Minibinder design against a DUF6699 domain-containing protein from Mycena

Target sequence: MSPFLDRHPNARAHNLVAFADSPLLNYDISLHPSTITTHFQGVSTAGYLEPAVYPPQRAITIVTPHLPWSIPVTASNGRYVTVSDALNALYRSLRTNVTAVEFNSLGTQKLMRRASEAYAHRYMRLRGHRGYDEEKKQGVKRVDFLMGCTKFRGLSPTSSADVWRIHVS

Starting binder sequence: INFPDAAGLSKEEIRELVRKLRAGEISEEDKERLEDALVDIIMHSENEKLREEVKKVLREVEAA

Co-folded model of the target and the binder:
Amino acid sequence: MSPFLDRHPNARAHNLVAFADSPLLNYDISLHPSTITTHFQGVSTAGYLEPAVYPPQRAITIVTPHLPWSIPVTASNGRYVTVSDALNALYRSLRTNVTAVEFNSLGTQKLMRRASEAYAHRYMRLRGHRGYDEEKKQGVKRVDFLMGCTKFRGLSPTSSADVWRIHVS
Amino acid sequence: INFPDAAGLSKEEIRELVRKLRAGEISEEDKERLEDALVDIIMHSENEKLREEVKKVLREVEAA
């Protein structure tokens, strides 16, 4: 099949990560991908090694209007980005600490407060447990720009074959 | 701006609050109601143009 034909009407995400009203994965993207659960038991670990998107890409960029940063994803197998590659890159990118300049780019006091509240809720879930002090010490992370809306809803195509939109709620 | 309903306010109520803001007639209580609606729109909209326009209005509220 020629790449020209695949670009126009056929771009789609793997069913495990496709944007849907009822996503197959139950995943909070502020948490490690090992915390993912599914609604049914038929999802095998082999699906995570399949191409995340079709046609397969050697690299993709994940974007959302809710973040000022794009999320690069590269192929761990040297051939195509897998579902696992996408989920791991998403998690690792969102764990990045935010600089003061970046925090101020939220642009309003109300949005900065909402991001700070997301940060607080994130470390407060560890209160009374190991890791609380370190999580609090690290400060605001990129995931906090999602204002606590971290439920993975899936990926949808854009006009560029290598750029994919993430949906969260 | 084509505001949606948000945070328990209708689009018509949101427009009225913006009118009051720009006329210098908005109460502190109504400022807070407007801010909550604008943030709700920003958090739930995938429309980049709308989000940017609403952020501008939110900055107006904070400056008033």
């Amino acid at each position: 099949m020629s790449p020209f034909l695949d670009r126009h009407p056929n771009a789609r995400a793997h069913n495990l990560v496709a944007f849907a009203d009822s996503p197959l994965l139950n995943y909070d993207i502020s948490l490690h991908p090992s915390t993912i659960t599914t609604h049914f038991q038929g999802v095998s670990t082999a699906g995570y090694l399949e191409p995340a998107v079709y046609p397969p890409q050697r690299a993709i960029t994940i974007v959302t209007p809710h973040l000022p940063w794009s999320i690069p994803v590269t192929a761990s197998n040297g051939r195509y980005v897998t579902v696992s590659d996408a989920l791991n890159a998403l998690y690792r990118s969102l764990r990045t600490n935010v600089t003061a300049v970046e925090f101020n780019s939220l642009g309003t006091q109300k949005l900065m407060r909402r991001a700070s509240e997301a940060y607080a809720h994130r470390y407060m879930r560890l209160r009374g447990h190991r890791g609380y002090d370190e999580e609090k010490k690290q400060g605001v992370k990129r995931v906090d720009f999602l204002m606590g809306c971290t439920k993975f809803r899936g990926l949808s195509p854009t006009s560029s074959a290598d750029v994919w939109r993430i949906h969260v709620s | 701006i084509n505001f949606p309903d948000a945070a328990g306010l209708s689009k018509e109520e949101i427009r009225e609050l913006v009118r009051k803001l720009r006329a210098g007639e908005i109460s502190e209580e109504d400022k807070e109601r407007l801010e909550d609606a604008l943030v709700d729109i920003i958090m739930h909209s995938e429309n980049e143009k709308l989000r940017e326009e609403v952020k501008k209005v939110l900055r107006e509220v904070e400056a008033a």

All structures and outcomes here came from computational prediction, and none was confirmed by experiment.

Round 1. The binder received E35Q, I42E and R51F. In its second helix, E35 had grazed target K110 and I42 had rested against L111, while R51, in the third, had touched target P65 and H66 and hydrogen-bonded to the P65 backbone. The variant was predicted to be far less able to bind and was dropped. It could not be placed reliably. A charge beside greasy L111 may have been costly, but the replacements were not separated.

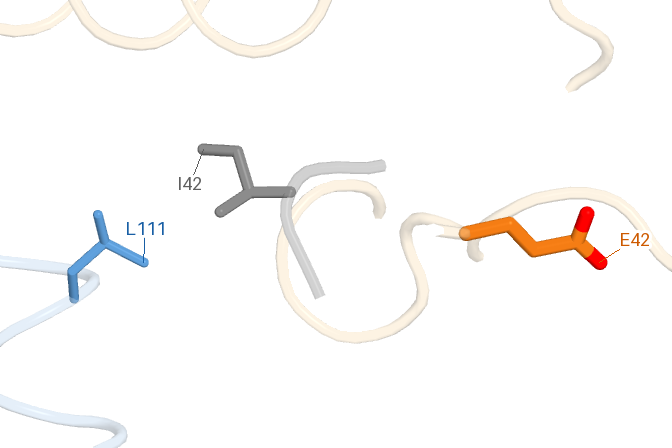
I42E beside target L111, with the variant overlaid on the earlier pose, the old side chain in gray, the new one in orange and target residues in blue. These views use one predicted model apiece and draw its polar contacts as dashes; the text counts only contacts that most of the models share.

Round 2. R59Y replaced a third-helix arginine that had brushed target loop residues G107 and T108. In terms of predicted binding, it made the binder inferior to the parent sequence, which was retained. The binding arrangement became uncertain, something such faint original contacts did little to explain.

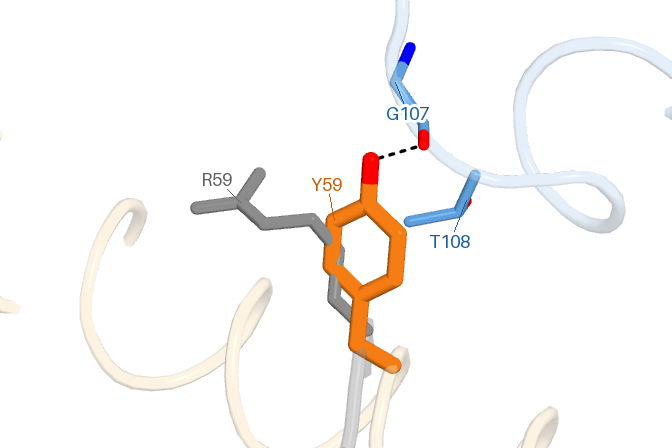
R59Y with target G107 and T108.

Round 3. R51I, alone, replaced the binder arginine lying against target P65 and H66. Predicted binding got far better, and this variant became the parent sequence. I51 kept the P65 contact without the hydrogen bond or the H66 contact, and the backbone of binder S45 gained a hydrogen bond to H66. A compact hydrophobic side chain probably suited the proline ring and let the binder's loop settle nearby.

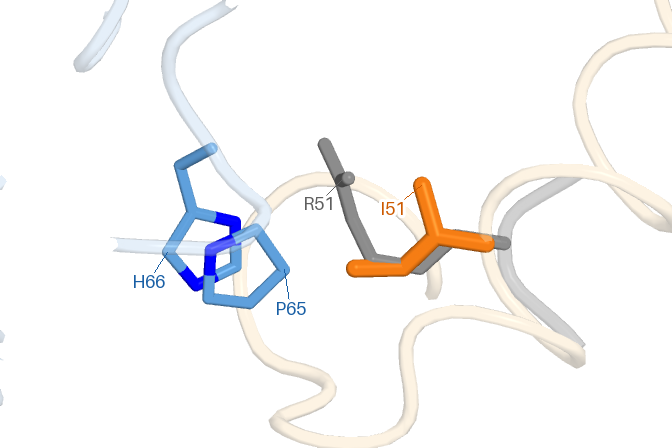
R51I with target P65 and H66.

Round 4. K55W altered a third-helix lysine that, in the new parent sequence, only just reached target L111. The variant was predicted to bind far worse and was discarded. No dependable placement emerged. The large, rigid indole may have crowded a margin that accommodated a flexible lysine.

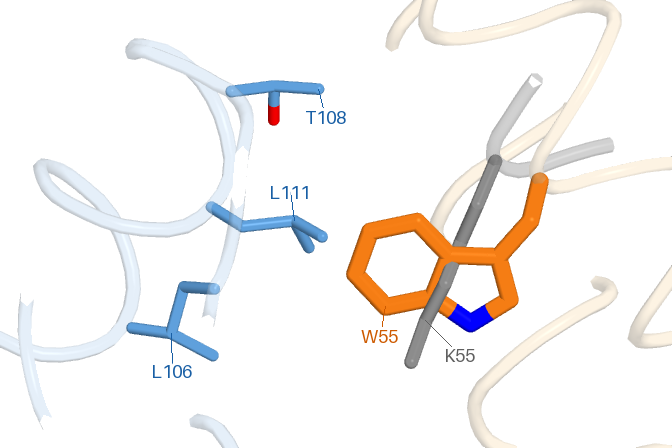
K55W with target L106, T108 and L111.

Round 5. D40E lengthened a second-helix acid that had no lasting contact with the target. The binder was expected to remain about as able to bind, and the parent sequence stood. E40 found no steady partner either, so this conservative replacement likely lay outside the interface.

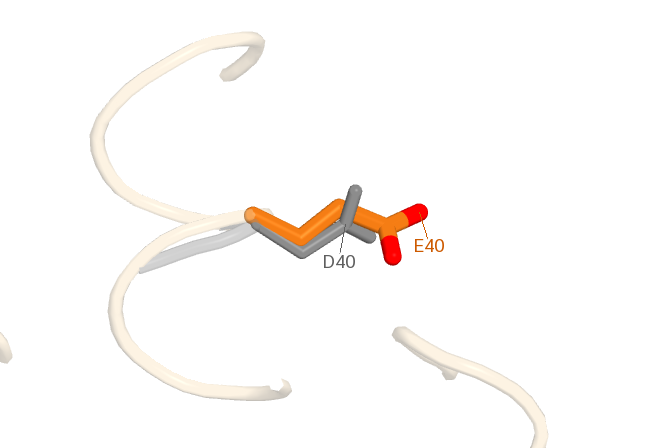
D40E, with no target residue near enough to be drawn.

Round 6. V39D, S45A and L58M were combined. Binder V39 had nestled against K110, L111 and R114 of a target helix, loop residue S45 had hydrogen-bonded through its backbone to target H66, and third-helix L58 had touched target T108 and L111. The combination made predicted binding far inferior to that of the parent sequence and was set aside. The model could not settle on a complex. Burying aspartate against L111 was a plausible cause, though the other replacements could have contributed.

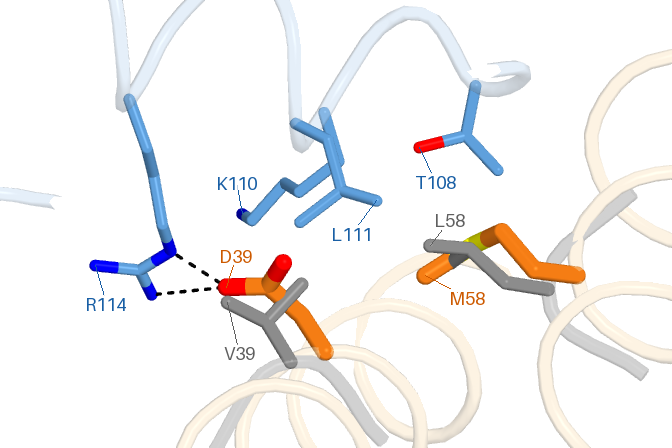
V39D and L58M with target T108, K110, L111 and R114.

Round 7. E62K reversed the charge near the end of the binder's third helix, where E62 had touched target T108 and Q109 and hydrogen-bonded to the backbone of Q109 and K110. Modelled binding got far worse, so E62 stayed. The variant had no trustworthy placement. Carboxylates are well suited to capping the exposed backbone NH groups at the start of a helix, and lysine presumably could not take over that job, while also bringing positive charge near K110.

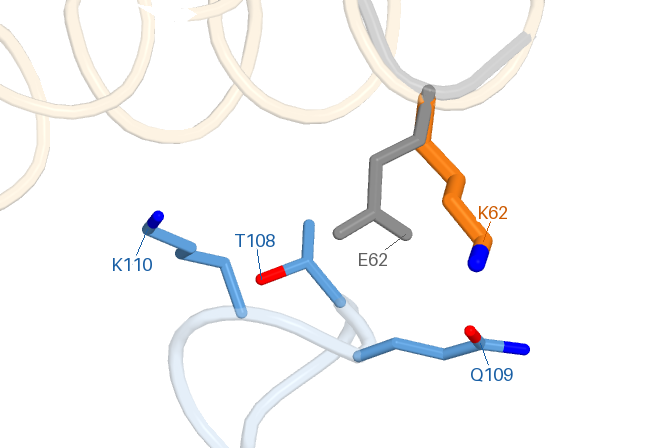
E62K overlaid on the earlier pose, with target T108, Q109 and K110.

Round 8. The binder received L21A, E46Y and E52R. L21, in the first helix, and E52, in the third, had no steady target contacts, while loop residue E46 had skimmed target P65, H66, R165 and H167. The variant was predicted to bind better, and all three replacements entered the parent sequence. Y46 lay against those same target residues and hydrogen-bonded to the backbone of target V168. A21 and R52 stayed out of contact, and binder E48 loosened from P65. The tyrosine, apparently bridging a target loop and strand, was the likeliest contributor, although this round did not isolate it.

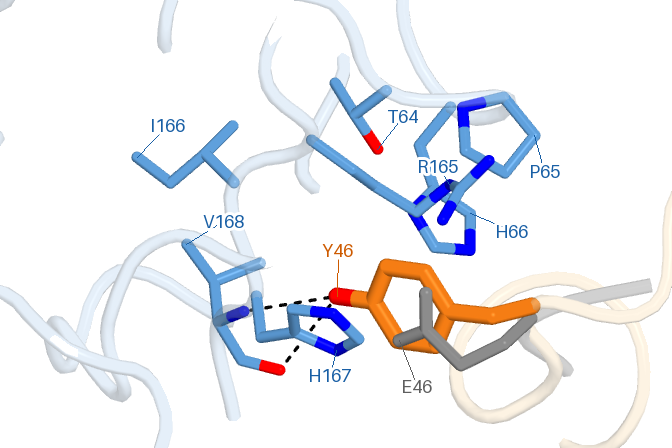
E46Y with target P65, H66, R165, H167 and V168.

Round 9. I42L, M43D and E62M came together. The backbones of second-helix I42 and M43 had hydrogen-bonded to target H66, M43 had also leaned on target M147, and E62 had held the backbone of target Q109 and K110. The variant was expected to be far less able to bind and was not kept. Its position on the target was unresolved. Losing either the methionine pairing or the capping carboxylate could have been responsible.

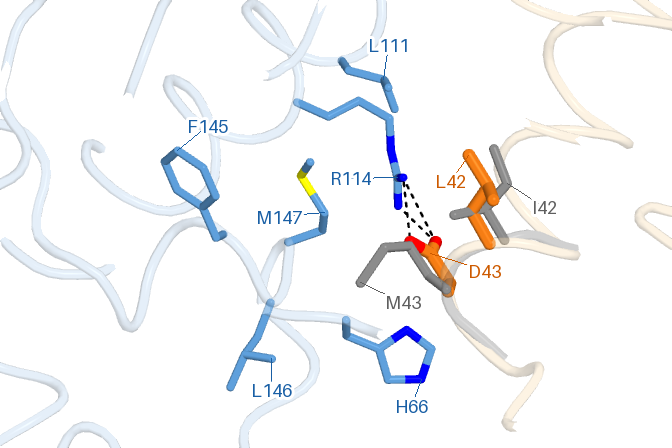
M43D and I42L with target H66, L111, R114 and M147.

Round 10. D36E extended a second-helix aspartate that had formed a salt bridge with target K110. Predicted binding was on par with the parent sequence, which kept D36. The glutamate paired with target R114 instead, so exchanging one basic partner for another seemed to be an even trade.

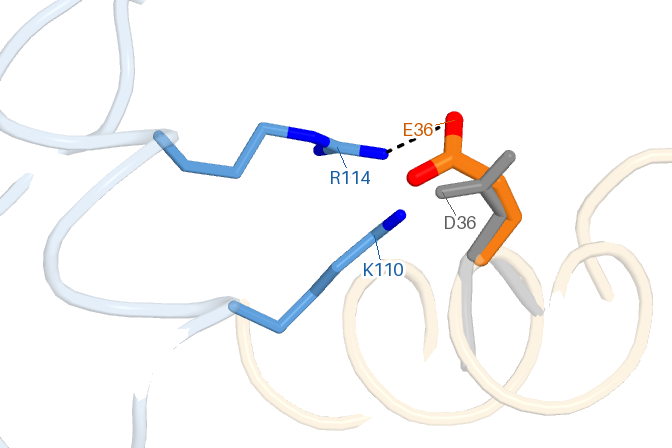
D36E with target K110 and R114.

Round 11. V39Q put a longer, polar side chain where the binder's valine had met target K110, L111 and R114. Computed binding got worse, and the replacement was dropped. Q39 touched only K110. Binder R59 moved against target G107, but I42 lost its hydrogen bond to H66 and L58 lost contact with L111. A small hydrophobic residue here apparently helped seat both binder helices, in keeping with the result for the combination containing V39D.

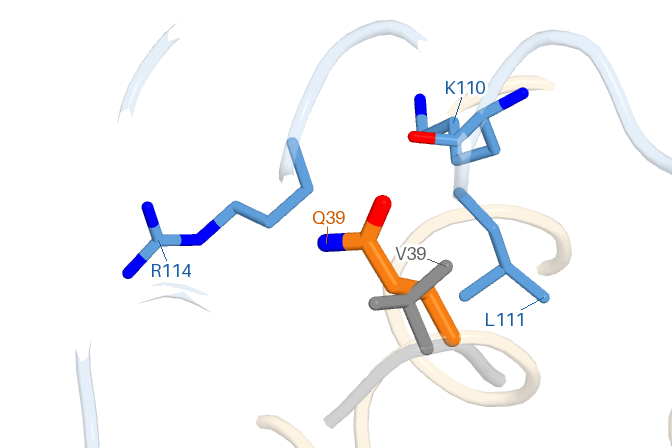
V39Q with target K110, L111 and R114.

Round 12. Y46T shortened the binder's loop tyrosine, which had spanned target P65, H66, R165 and H167 and hydrogen-bonded to the V168 backbone. The variant was modelled as binding far worse, and Y46 was retained. Threonine merely grazed P65 and H167, and renewed contact between binder E48 and P65 did not compensate. This single replacement suggested that the tyrosine's broad ring and long reach mattered, supporting its role in round 8.

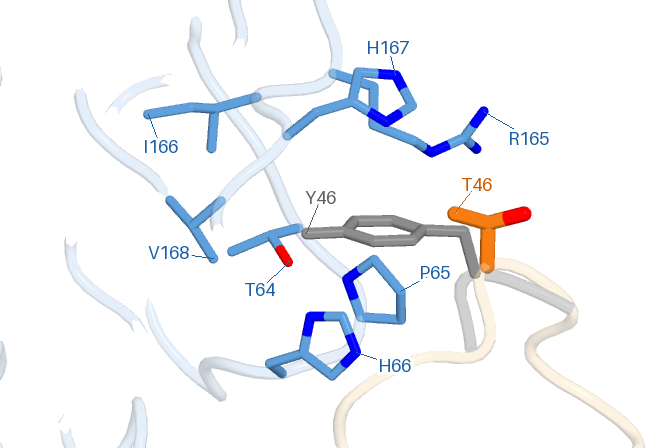
Y46T with target P65, H66, R165, H167 and V168.

Round 13. The binder received S45Y, Y46V and R59E. The S45 backbone had bonded to target H66, Y46 had covered the site between target P65 and V168, and R59 had rested on target T108. The variant was predicted to be far less able to bind and was discarded. Y45 kept the backbone bond and E59 still touched T108, but V46 reached only P65 and R165. As with threonine, a short side chain at 46 was the probable weakness, though it was not tested alone here.

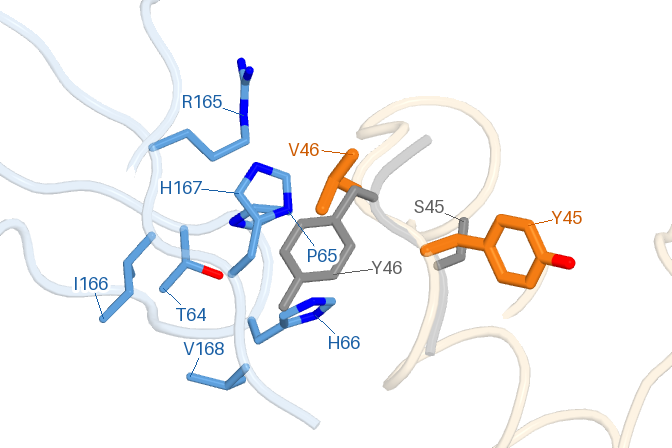
Y46V and S45Y with target P65, H66, R165, H167 and V168.

Round 14. E32V, S45F and E48R were combined. Second-helix E32 had formed a salt bridge with target K110, the S45 backbone had bonded to target H66, and third-helix E48 had lightly touched target P65. In predicted binding the variant was inferior to the parent sequence, which remained in place. V32 left the interface, although binder E35 took up a salt bridge with K110. F45 preserved the backbone bond, and R48 lay against P65. Removing two acids opposite a basic surface may have hurt, but no single cause was established.

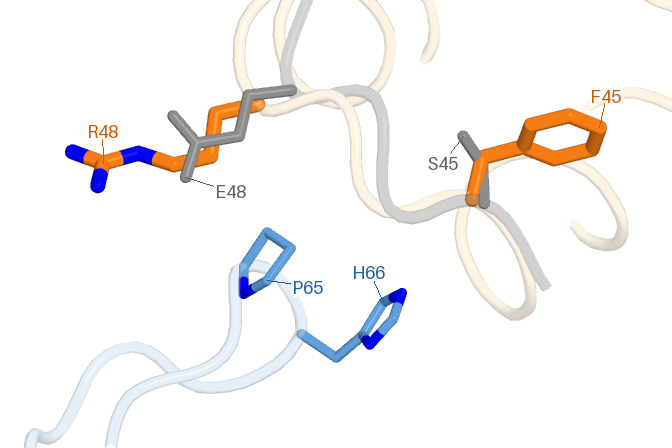
S45F and E48R with target P65 and H66.

Round 15. E48Q, L58I and R59E all altered the binder's third helix. E48 had grazed target P65, L58 had contacted T108, K110 and L111, and R59 had touched T108. Modelled binding stayed about where it was, and none was carried forward. Q48 sat closer to P65, I58 kept only T108, E59 maintained that same contact, and binder M43 gained target C149. Small gains and losses may have cancelled.

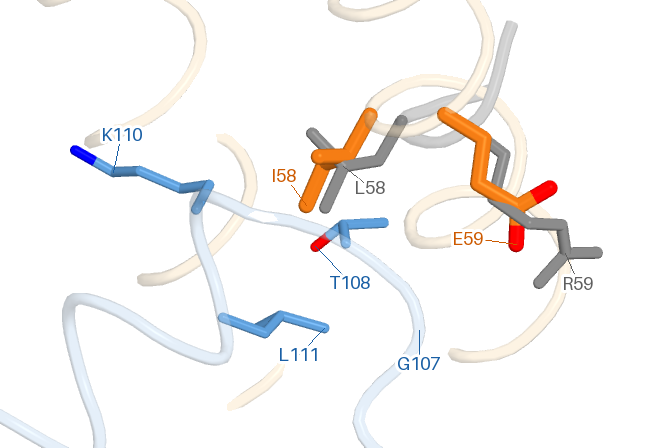
L58I and R59E with target G107, T108, K110 and L111.

Round 16. E32T, E35S and I42L changed the binder's second helix. E32 had paired with target K110, E35 had lain against that lysine, and the I42 backbone had bonded to target H66. The variant was predicted to bind far worse and was set aside. T32 lost the salt bridge, while S35 still touched K110. L42 kept its bond and added contact with target L111, but binder M43 lost its backbone bond to H66. Unlike in round 14, no acid remained at 35 to substitute for E32, which may have deepened the loss, though a shift caused by leucine was also possible.

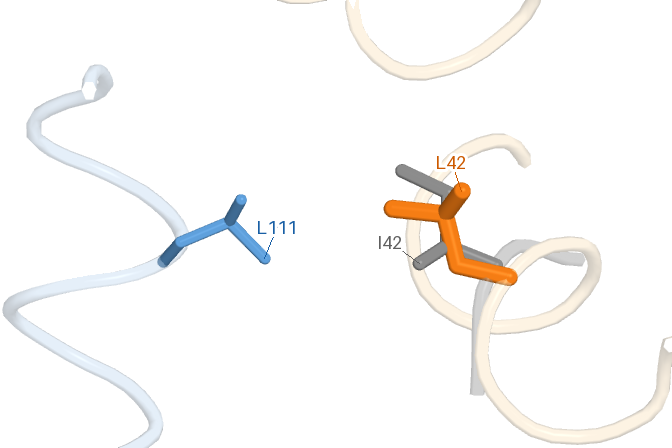
I42L with target L111.

Round 17. The binder received V39Y, M43E and E62S. V39 had fitted against target K110, L111 and R114, M43 had touched M147 and bonded through its backbone to H66, and E62 had capped the target helix at Q109 and K110. The variant was expected to be far less able to bind, and the parent sequence stood. No reliable complex was obtained. Crowding at 39, charge beside M147 and a shortened cap were all possible explanations.

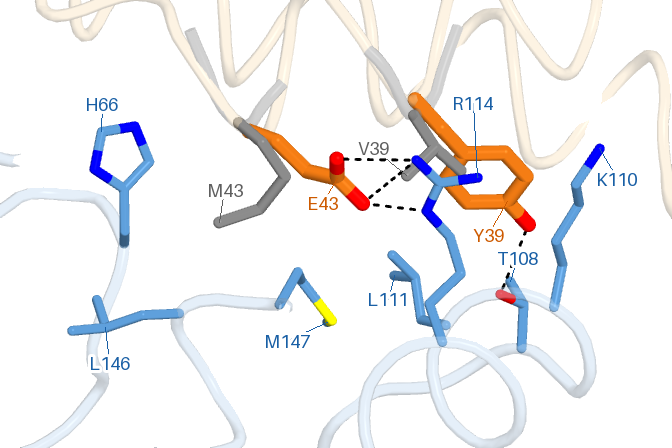
M43E and V39Y with target H66, K110, L111, R114 and M147.

The best design was the round 8 variant, carrying L21A, E46Y, R51I and E52R. It was predicted to bind far better than the starting binder, with a confidently modelled interface.

Final binder sequence: INFPDAAGLSKEEIRELVRKARAGEISEEDKERLEDALVDIIMHSYNEKLIREVKKVLREVEAA

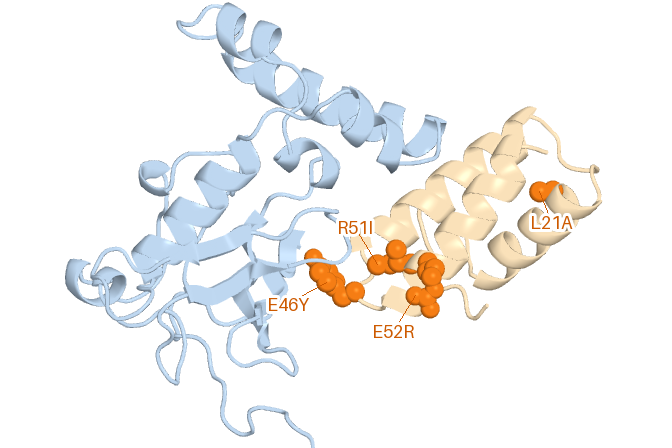
The final complex, with the target in pale blue, the binder in pale orange and side chains differing from the start as orange spheres.

The predictions favored a binder that held two parts of this target. Around target P65 and H66, they favored compact, hydrophobic isoleucine at binder position 51 and tyrosine at 46, reaching the strand from R165 to V168. The backbones of binder residues 42, 43 and 45 hydrogen-bonded to H66, and M43 met target M147, although these side chains were never varied alone.

Around target T108 to R114, the predictions favored small, hydrophobic valine at binder position 39 and glutamate at 62 to cap the target helix, with L58 alongside. Acids at 32 and 36 complemented target K110, and either aspartate or glutamate served at 36, as at the noncontacting position 40.

The clearest things to avoid, judging by single replacements, were arginine at binder position 51, a short side chain at 46, a longer polar one at 39, positive charge at 62 and bulky aromatics at 55 or 59. Removing the acids facing K110 also appeared unfavorable, though that evidence came only from combined replacements.